# Fitting a minibinder to a Treponema phasin family protein

An exposed helical surface poses a mixed chemical problem. Its hydrophobic side chains offer places to pack, but charged and polar groups lie among them, and burying those without a partner is costly. Such was the site on this target, a phasin family protein from Treponema, paired here with a 72-residue minibinder.

Target sequence: MAIGDKIKRYFDKGVTASKTAFDKGMEASKTAFNKASSAVQDFSDKSVVRIEKHQFETKKEEQLLALGKKVFEKFAGDTASAVRADDADIAPIVAEVKHCDEEIAKREEALAQKPKQD

Starting binder: MSLKSVLPITDKDLKFLIQEAAEENEEFRNLIKKEAKKLGISPKEVTDILKEIVVMNKEDFTEELYRRAERQ

Predicted structure:
């Protein structure tokens, strides 16, 4: 079952298909959205930082996958018996992973700090 | 008016934010439980509904996130 079908069913079971009933369902959804936003105010103060951290984590995973694919292709194709960090097609990937780790660490430090005192 | 984020905020980013809040923020979990009781559904179903509502209102939610980040 798709989650969109569950949402439609929940709003439809207590509401008719009329425009007025649909507008009330959308208004109730906006009320829940506003309450959720207010309840996570301390969390949302750092939401951009959390998103940025997640984006760098995703980029790191993509780069590590690319690195693994390149190493596998070199060994499976018998084109190299060893891979070195300064190989021309390896070094940029390693550098990007290190950059992502630095950016992630900055965001982890920012998230650990208290936003206000006294 | 330009967005200074080099990486735009995606649907997945917003869903991730909601999921992480549900895992890490007790006040948010309590709100979800209250709404779940009102609606007669599970807290997980409420969380999934909120993810869809946030994606449906992506521009408004994203604007609010940036506004709060800038106001300190």
């Amino acid at each position: 079952m798709a989650i969109g079908d569950k949402i439609k069913r929940y709003f439809d079971k207590g509401v008719t298909a009329s425009k007025t009933a649909f507008d009330k369902g959308m208004e109730a959804s906006k009320t829940a959205f506003n309450k959720a936003s207010s309840a996570v105010q301390d969390f949302s103060d750092k939401s951009v930082v959390r998103i940025e951290k997640h984006q760098f984590e995703t980029k790191k995973e993509e780069q590590l996958l690319a690195l693994g694919k390149k190493v596998f292709e070199k060994f499976a194709g018998d084109t190299a018996s060893a891979v070195r960090a300064d190989d021309a097609d390896i070094a940029p990937i390693v550098a990007e992973v290190k950059h992502c780790d630095e950016e992630i660490a900055k965001r982890e430090e920012a998230l650990a700090q208290k936003p206000k005192q006294d | 008016m330009s967005l200074k984020s080099v990486l735009p905020i995606t649907d997945k980013d917003l869903k991730f934010l909601i999921q992480e809040a549900a895992e890490e923020n007790e006040e948010f979990r309590n709100l979800i439980k209250k709404e779940a009781k009102k609606l007669g559904i599970s807290p997980k179903e409420v969380t999934d509904i909120l993810k869809e509502i946030v994606v449906m209102n992506k521009e408004d939610f994203t604007e609010e996130l940036y506004r709060r980040a800038e106001r300190q």

All structures and binding effects here were computed, not measured. Each trial applied swaps to the current lead, initially the starting binder, which could not be placed reliably on the target.

## Trial 1

Introducing p.Lys4Arg + p.Phe16Trp + p.Ala21Gln raised predicted binding, and this variant became the current lead. A defined pose emerged. In the binder's first helix, Trp16 lay against target Arg50, Ile51 and His54 and hydrogen-bonded to His54, something a phenylalanine ring has no NH to do. Binder Gln21 met target Phe43, while the binder's loop residue Arg4 sat near the like-charged target Arg107. No single swap could be credited.

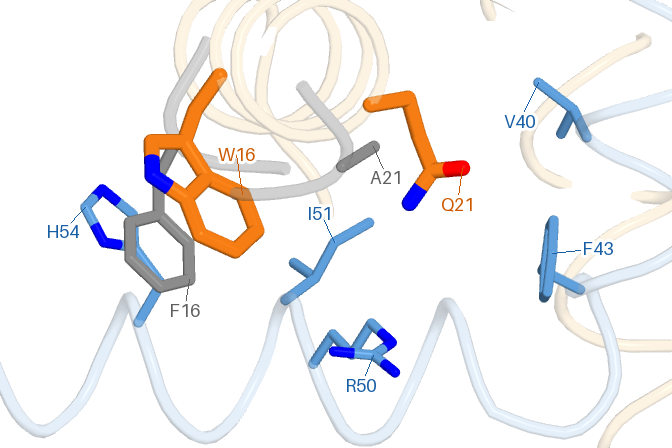
The p.Phe16Trp + p.Ala21Gln swaps, with old side chains gray, new ones orange, and target Phe43, Arg50, Ile51 and His54 blue. Each close-up shows one of several predicted models, with close polar atoms joined by dashes; the text goes by what most predictions agree on, which may be fewer bonds.

## Trial 2

The p.Arg68Leu variant lost predicted affinity and was dropped. Arg68, in the binder's fourth helix, had rested against target Ser44; with leucine, no dependable pose remained. A shorter, nonpolar side chain probably suited this polar target loop poorly.

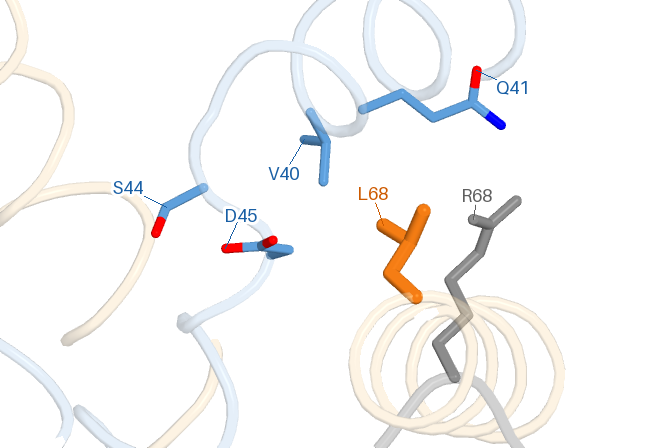
The p.Arg68Leu swap beside target Val40, Gln41, Ser44 and Asp45.

## Trial 3

Against the current lead, p.Asn57Ile was computed to be about equivalent and was not kept. This binder loop position had grazed target Lys6, Ile7 and Tyr10, and in a shifted pose it only brushed target Lys30. Such glancing contact presumably gave isoleucine little surface to bury.

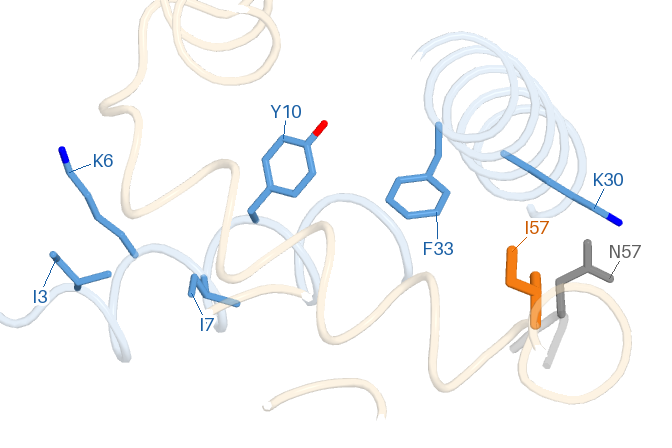
The p.Asn57Ile swap with target Lys6, Ile7, Tyr10 and Lys30.

## Trial 4

The predicted effect of p.Asp13Leu was much weaker binding. Asp13, in the binder's first helix, had touched target Ile51 and Gln55 and hydrogen-bonded to the latter. Leucine is similar in size but its side chain cannot accept that bond, which may explain why the variant had no convincing pose.

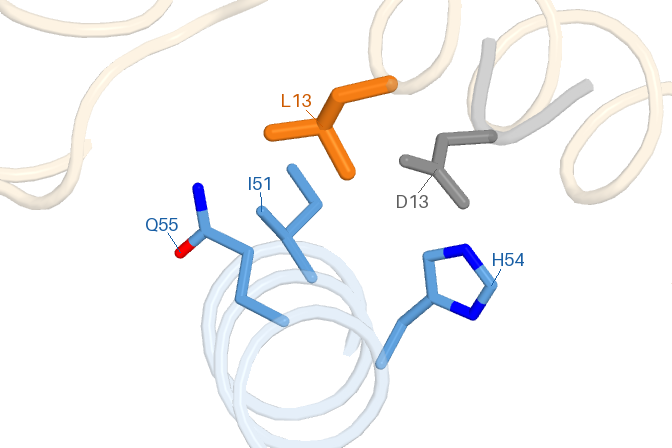
The p.Asp13Leu swap near target Ile51, His54 and Gln55.

## Trial 5

Relative to the current lead, p.Ile41Val + p.Leu50Asp was expected to bind worse. The binder's loop residue Ile41 had leaned on target Lys24, and its third-helix Leu50 on target Phe33. The variant's placement was uncertain. Putting a carboxylate against an aromatic ring was a plausible cause, though trimming binder Ile41 may also have mattered.

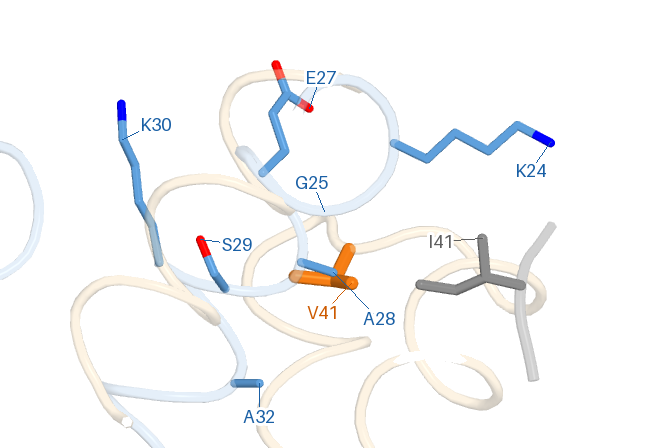
The p.Ile41Val swap, laid onto the earlier design's pose, with target Lys24, Gly25 and Ala28.

## Trial 6

Introducing p.Asp48Glu + p.Ala69Glu increased modelled binding, and both swaps were carried forward. In the binder's fourth helix, Ala69 had reached only target Val48. Glutamate also met target Lys46 and hydrogen-bonded to the Val48 backbone, consistent with a carboxylate's liking for exposed amides at the start of a helix. Binder position 48, in the third helix, had no lasting contact either way, making Glu69 the likelier, though unproven, contributor.

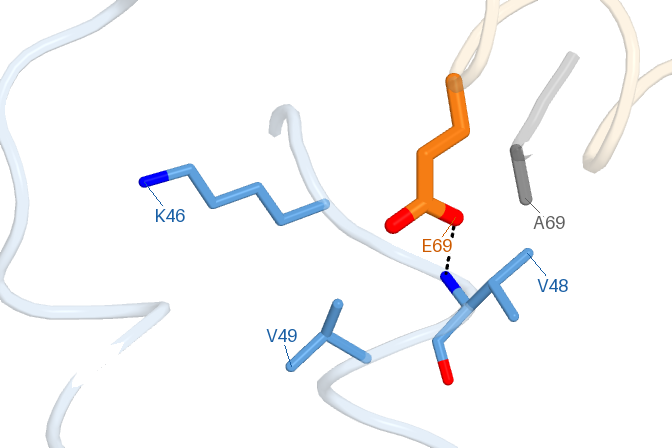
The p.Ala69Glu swap with target Lys46, Val48 and Val49.

## Trial 7

The p.Leu7Met + p.Glu27His variant gained predicted affinity and became the current lead. Glu27, in the binder's second helix, had held a negative charge near target Asp42. Histidine instead nestled against that aspartate and hydrogen-bonded to it. Binder loop residue Met7 touched target Gln55 and Phe56, just as leucine had. Trading repulsion for a bond was the clearest explanation, although the swaps were not separated.

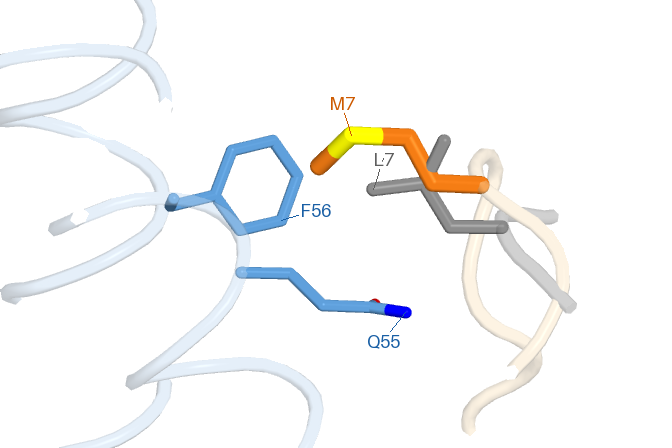
The p.Leu7Met swap beside target Gln55 and Phe56.

## Trial 8

Against the current lead, p.Asp60Tyr was computed to bind more strongly and was retained. Asp60, in the binder's fourth helix, had lacked a steady partner. Tyrosine reached target Phe33 and hydrogen-bonded to target Ser37, its ring and hydroxyl apparently matching this mixed patch. The pose also moved, adding a bond from binder Gln21 to target Ser44 and a salt bridge from binder Glu35 to target Lys35, while shedding some fourth-helix packing.

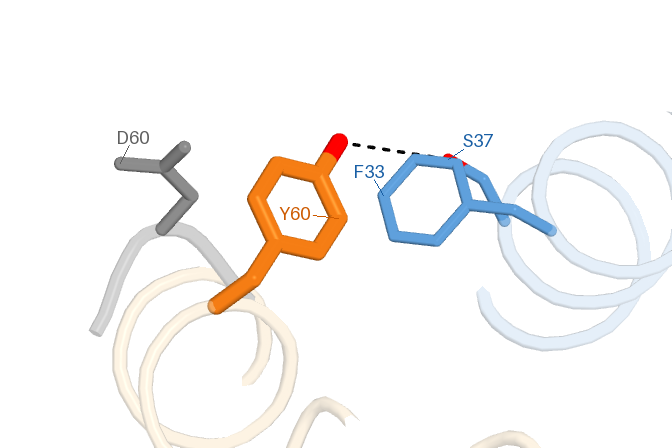
The p.Asp60Tyr swap with target Phe33 and Ser37.

## Trial 9

The expected effect of p.His27Val + p.Thr62Ile was weaker binding, so the lead stood. Binder Val27 still touched target Asp42 but could not supply histidine's hydrogen bond. Position 62, in the binder's fourth helix, made no consistent contact in either form, so the missing bond was the more plausible cause.

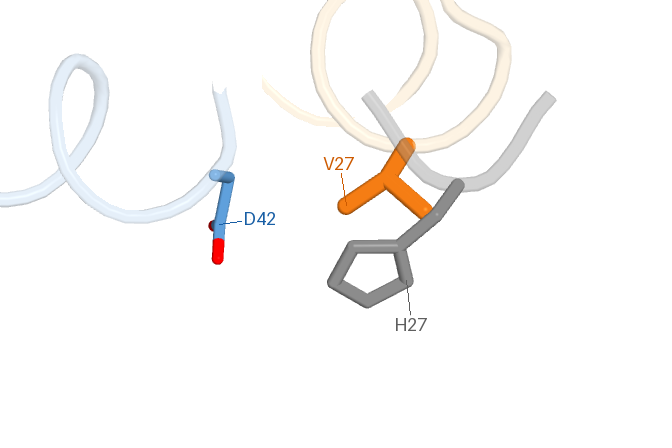
The p.His27Val swap next to target Asp42.

## Trial 10

Relative to the current lead, p.Met1Asn + p.Leu17Tyr + p.Asn25Ser was predicted to bind far worse. In the binder's first helix, Tyr17 kept leucine's contacts with target Phe43, Ser47 and Ile51, adding Arg50 and a hydrogen bond to Ser47. However, the binder's loop lost the bond from Asn25 to the target Asp42 backbone, and binder Glu20 lost its salt bridge to target Arg50. Binder position 1 stayed unengaged. The losses apparently outweighed the new contacts.

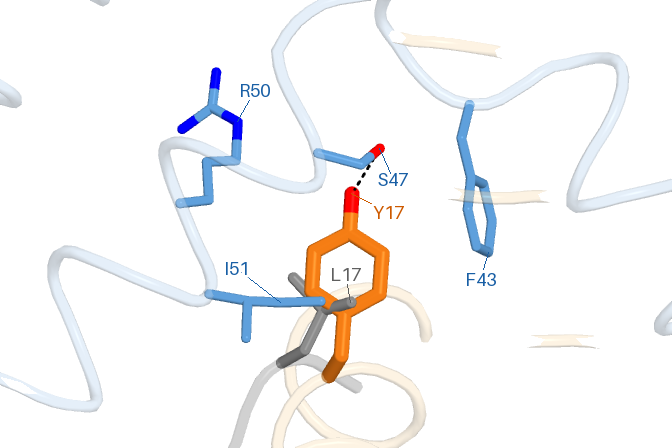
The p.Leu17Tyr swap among target Phe43, Ser47, Arg50 and Ile51.

## Trial 11

Introducing p.Asn25Ser + p.Glu70Asp sharply lowered predicted binding. Binder Ser25 again missed the target Asp42 backbone, probably being too short, while position 70 in the binder's fourth helix had no stable partner before or after. Binder Tyr60 also lost its bond to target Ser37. Two large losses sharing p.Asn25Ser implicated that swap, without isolating it.

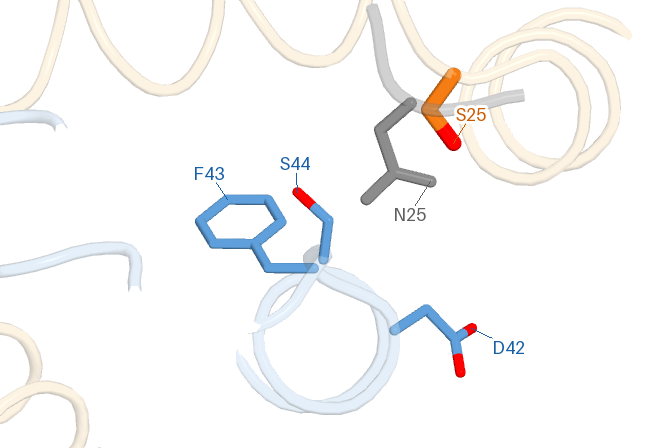
The p.Asn25Ser swap near target Asp42, Phe43 and Ser44.

## Trial 12

The p.Leu17Tyr + p.Lys34Glu variant roughly kept its predicted affinity and was not adopted. Binder Tyr17 again bonded to target Ser47, but target Arg50 lost its contacts with binder Trp16 and Glu20. Position 34, in the binder's second helix, formed no persistent contact. Gains and losses seemed to cancel, suggesting that tyrosine alone did not explain trial 10.

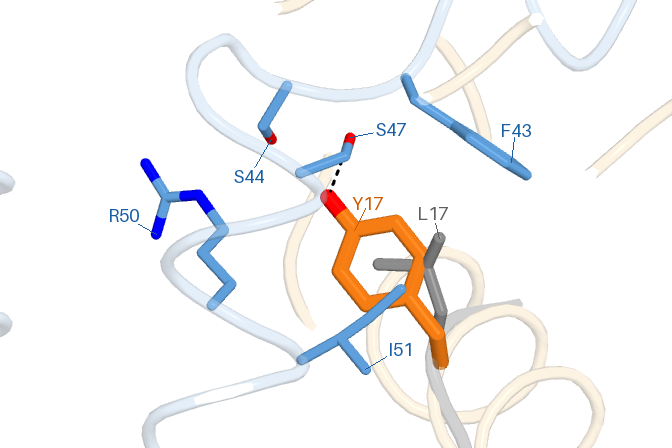
The p.Leu17Tyr swap with target Phe43, Ser44, Ser47, Arg50 and Ile51.

## Trial 13

Against the current lead, p.Leu39Trp + p.Arg68Val was computed to be far weaker. Leu39, in the binder's second helix, had packed against target Tyr10, which the bulkier tryptophan merely skimmed in an altered pose. Binder Arg68 had touched target Phe43 and bonded to its backbone; valine did neither. This echoed trial 2, although either swap could have contributed.

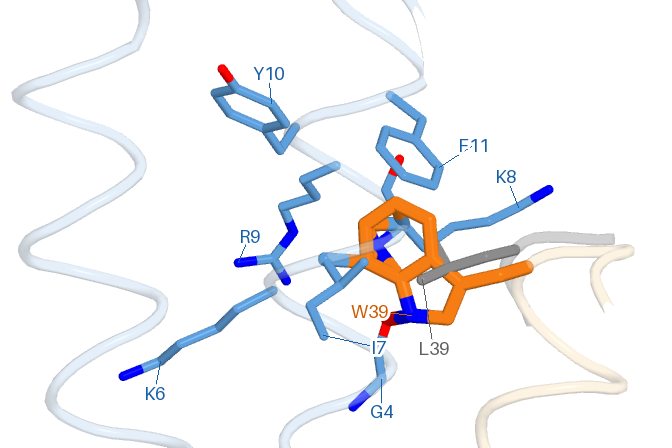
The p.Leu39Trp swap near target Lys6, Ile7, Tyr10 and Phe11.

## Trial 14

The predicted effect of p.Trp16Leu was much weaker binding. Binder Leu16 still touched target His54 but gave up the hydrogen bond to it and the packing against target Arg50 and Ile51. The salt bridge from binder Glu20 and the hydrogen bond from binder His27 also disappeared. This lone swap showed tryptophan's value over leucine, probably owed to its broad ring and NH donor.

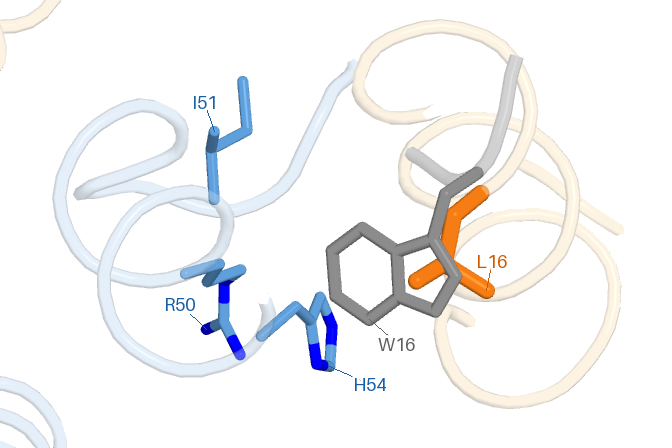
The p.Trp16Leu swap beside target Arg50, Ile51 and His54.

## Trial 15

Relative to the current lead, p.Met1Asn + p.Leu17Tyr + p.His27Val was expected to bind far worse. The pose changed, and binder position 27 exchanged its bond to target Asp42 for packing against target Val40. Binder Tyr17 bonded to target Ser47, but binder Glu20 and Gln21 lost their polar links to target Arg50 and Ser44. These wider losses may explain the steeper fall than in trial 9. Any role of binder Asn1 was not evident from its contacts.

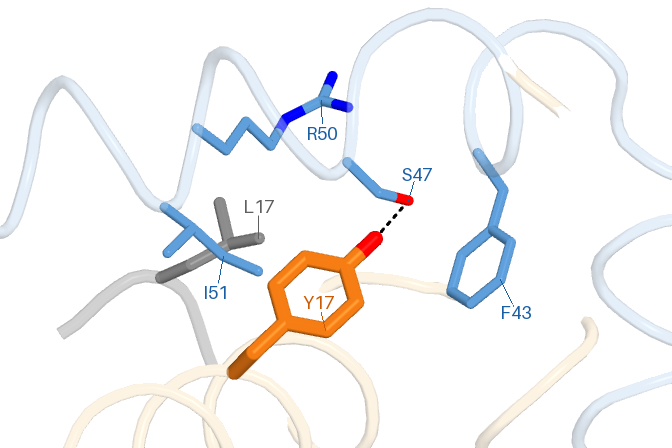
The p.Leu17Tyr swap alongside target Phe43, Ser47, Arg50 and Ile51.

## Trial 16

Introducing p.Met7Leu + p.Gln21Gly + p.Glu69Ser greatly reduced modelled binding, and the lead was unchanged. Binder Leu7 preserved methionine's contacts. Binder Gly21 scarcely reached target Phe43 and lost the bonds to target Ser44, while binder Ser69 still touched target Val48 but no longer bonded to the backbone of target Ser47, Val48 and Val49. The pose shifted too. Shortening these polar side chains was the probable cause, and glycine may also have loosened the binder's first helix.

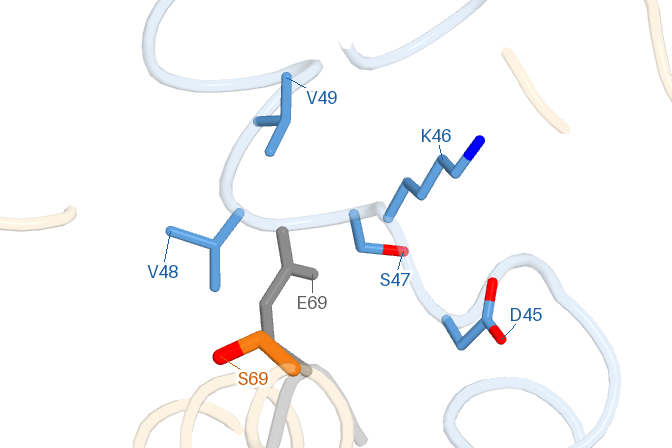
The p.Glu69Ser swap with target Lys46, Ser47, Val48 and Val49.

## The resulting design

The best design was the lead from trial 8, predicted to bind far better than the start, with a confidently modelled interface. It carried p.Lys4Arg + p.Leu7Met + p.Phe16Trp + p.Ala21Gln + p.Glu27His + p.Asp48Glu + p.Asp60Tyr + p.Ala69Glu.

Final binder: MSLRSVMPITDKDLKWLIQEQAEENEHFRNLIKKEAKKLGISPKEVTEILKEIVVMNKEYFTEELYRREERQ

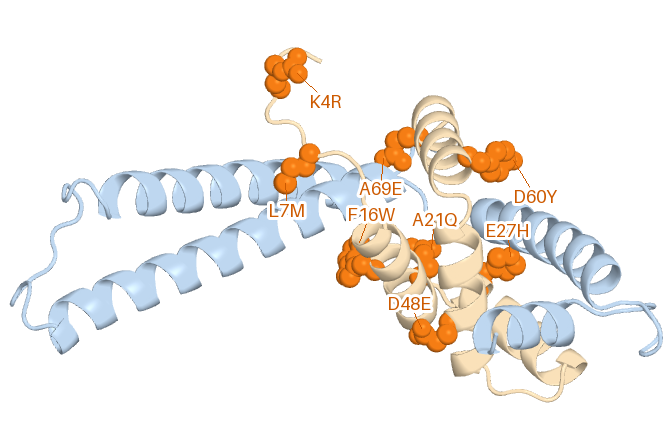
The final complex, with the target pale blue, the binder pale orange, and side chains that differ from the start as orange spheres.

## What this target wants

The predictions favored aromatic side chains that both packed and hydrogen-bonded: binder Trp16 against target Arg50, Ile51 and His54, and binder Tyr60 against target Phe33 and Ser37. Leucine sufficed at binder position 17, between target Phe43 and Ile51.

They also favored polar partners for the target stretch from Asp42 to Val49, especially its backbone. On the binder, that meant amides at Gln21 and Asn25, a hydrogen-bonding ring at His27, a long donor at Arg68 and a long carboxylate at Glu69, though much of this evidence came from combined swaps. Farther along, binder Asp13 supplied an acceptor for target Gln55.

The predictions argued against an acid facing target Asp42, aliphatic replacements at binder positions 13, 16, 27 and 68, and shorter side chains at binder positions 21, 25 and 69. Added hydrophobic bulk was favored where it came with a hydrogen bond and spared these polar anchors.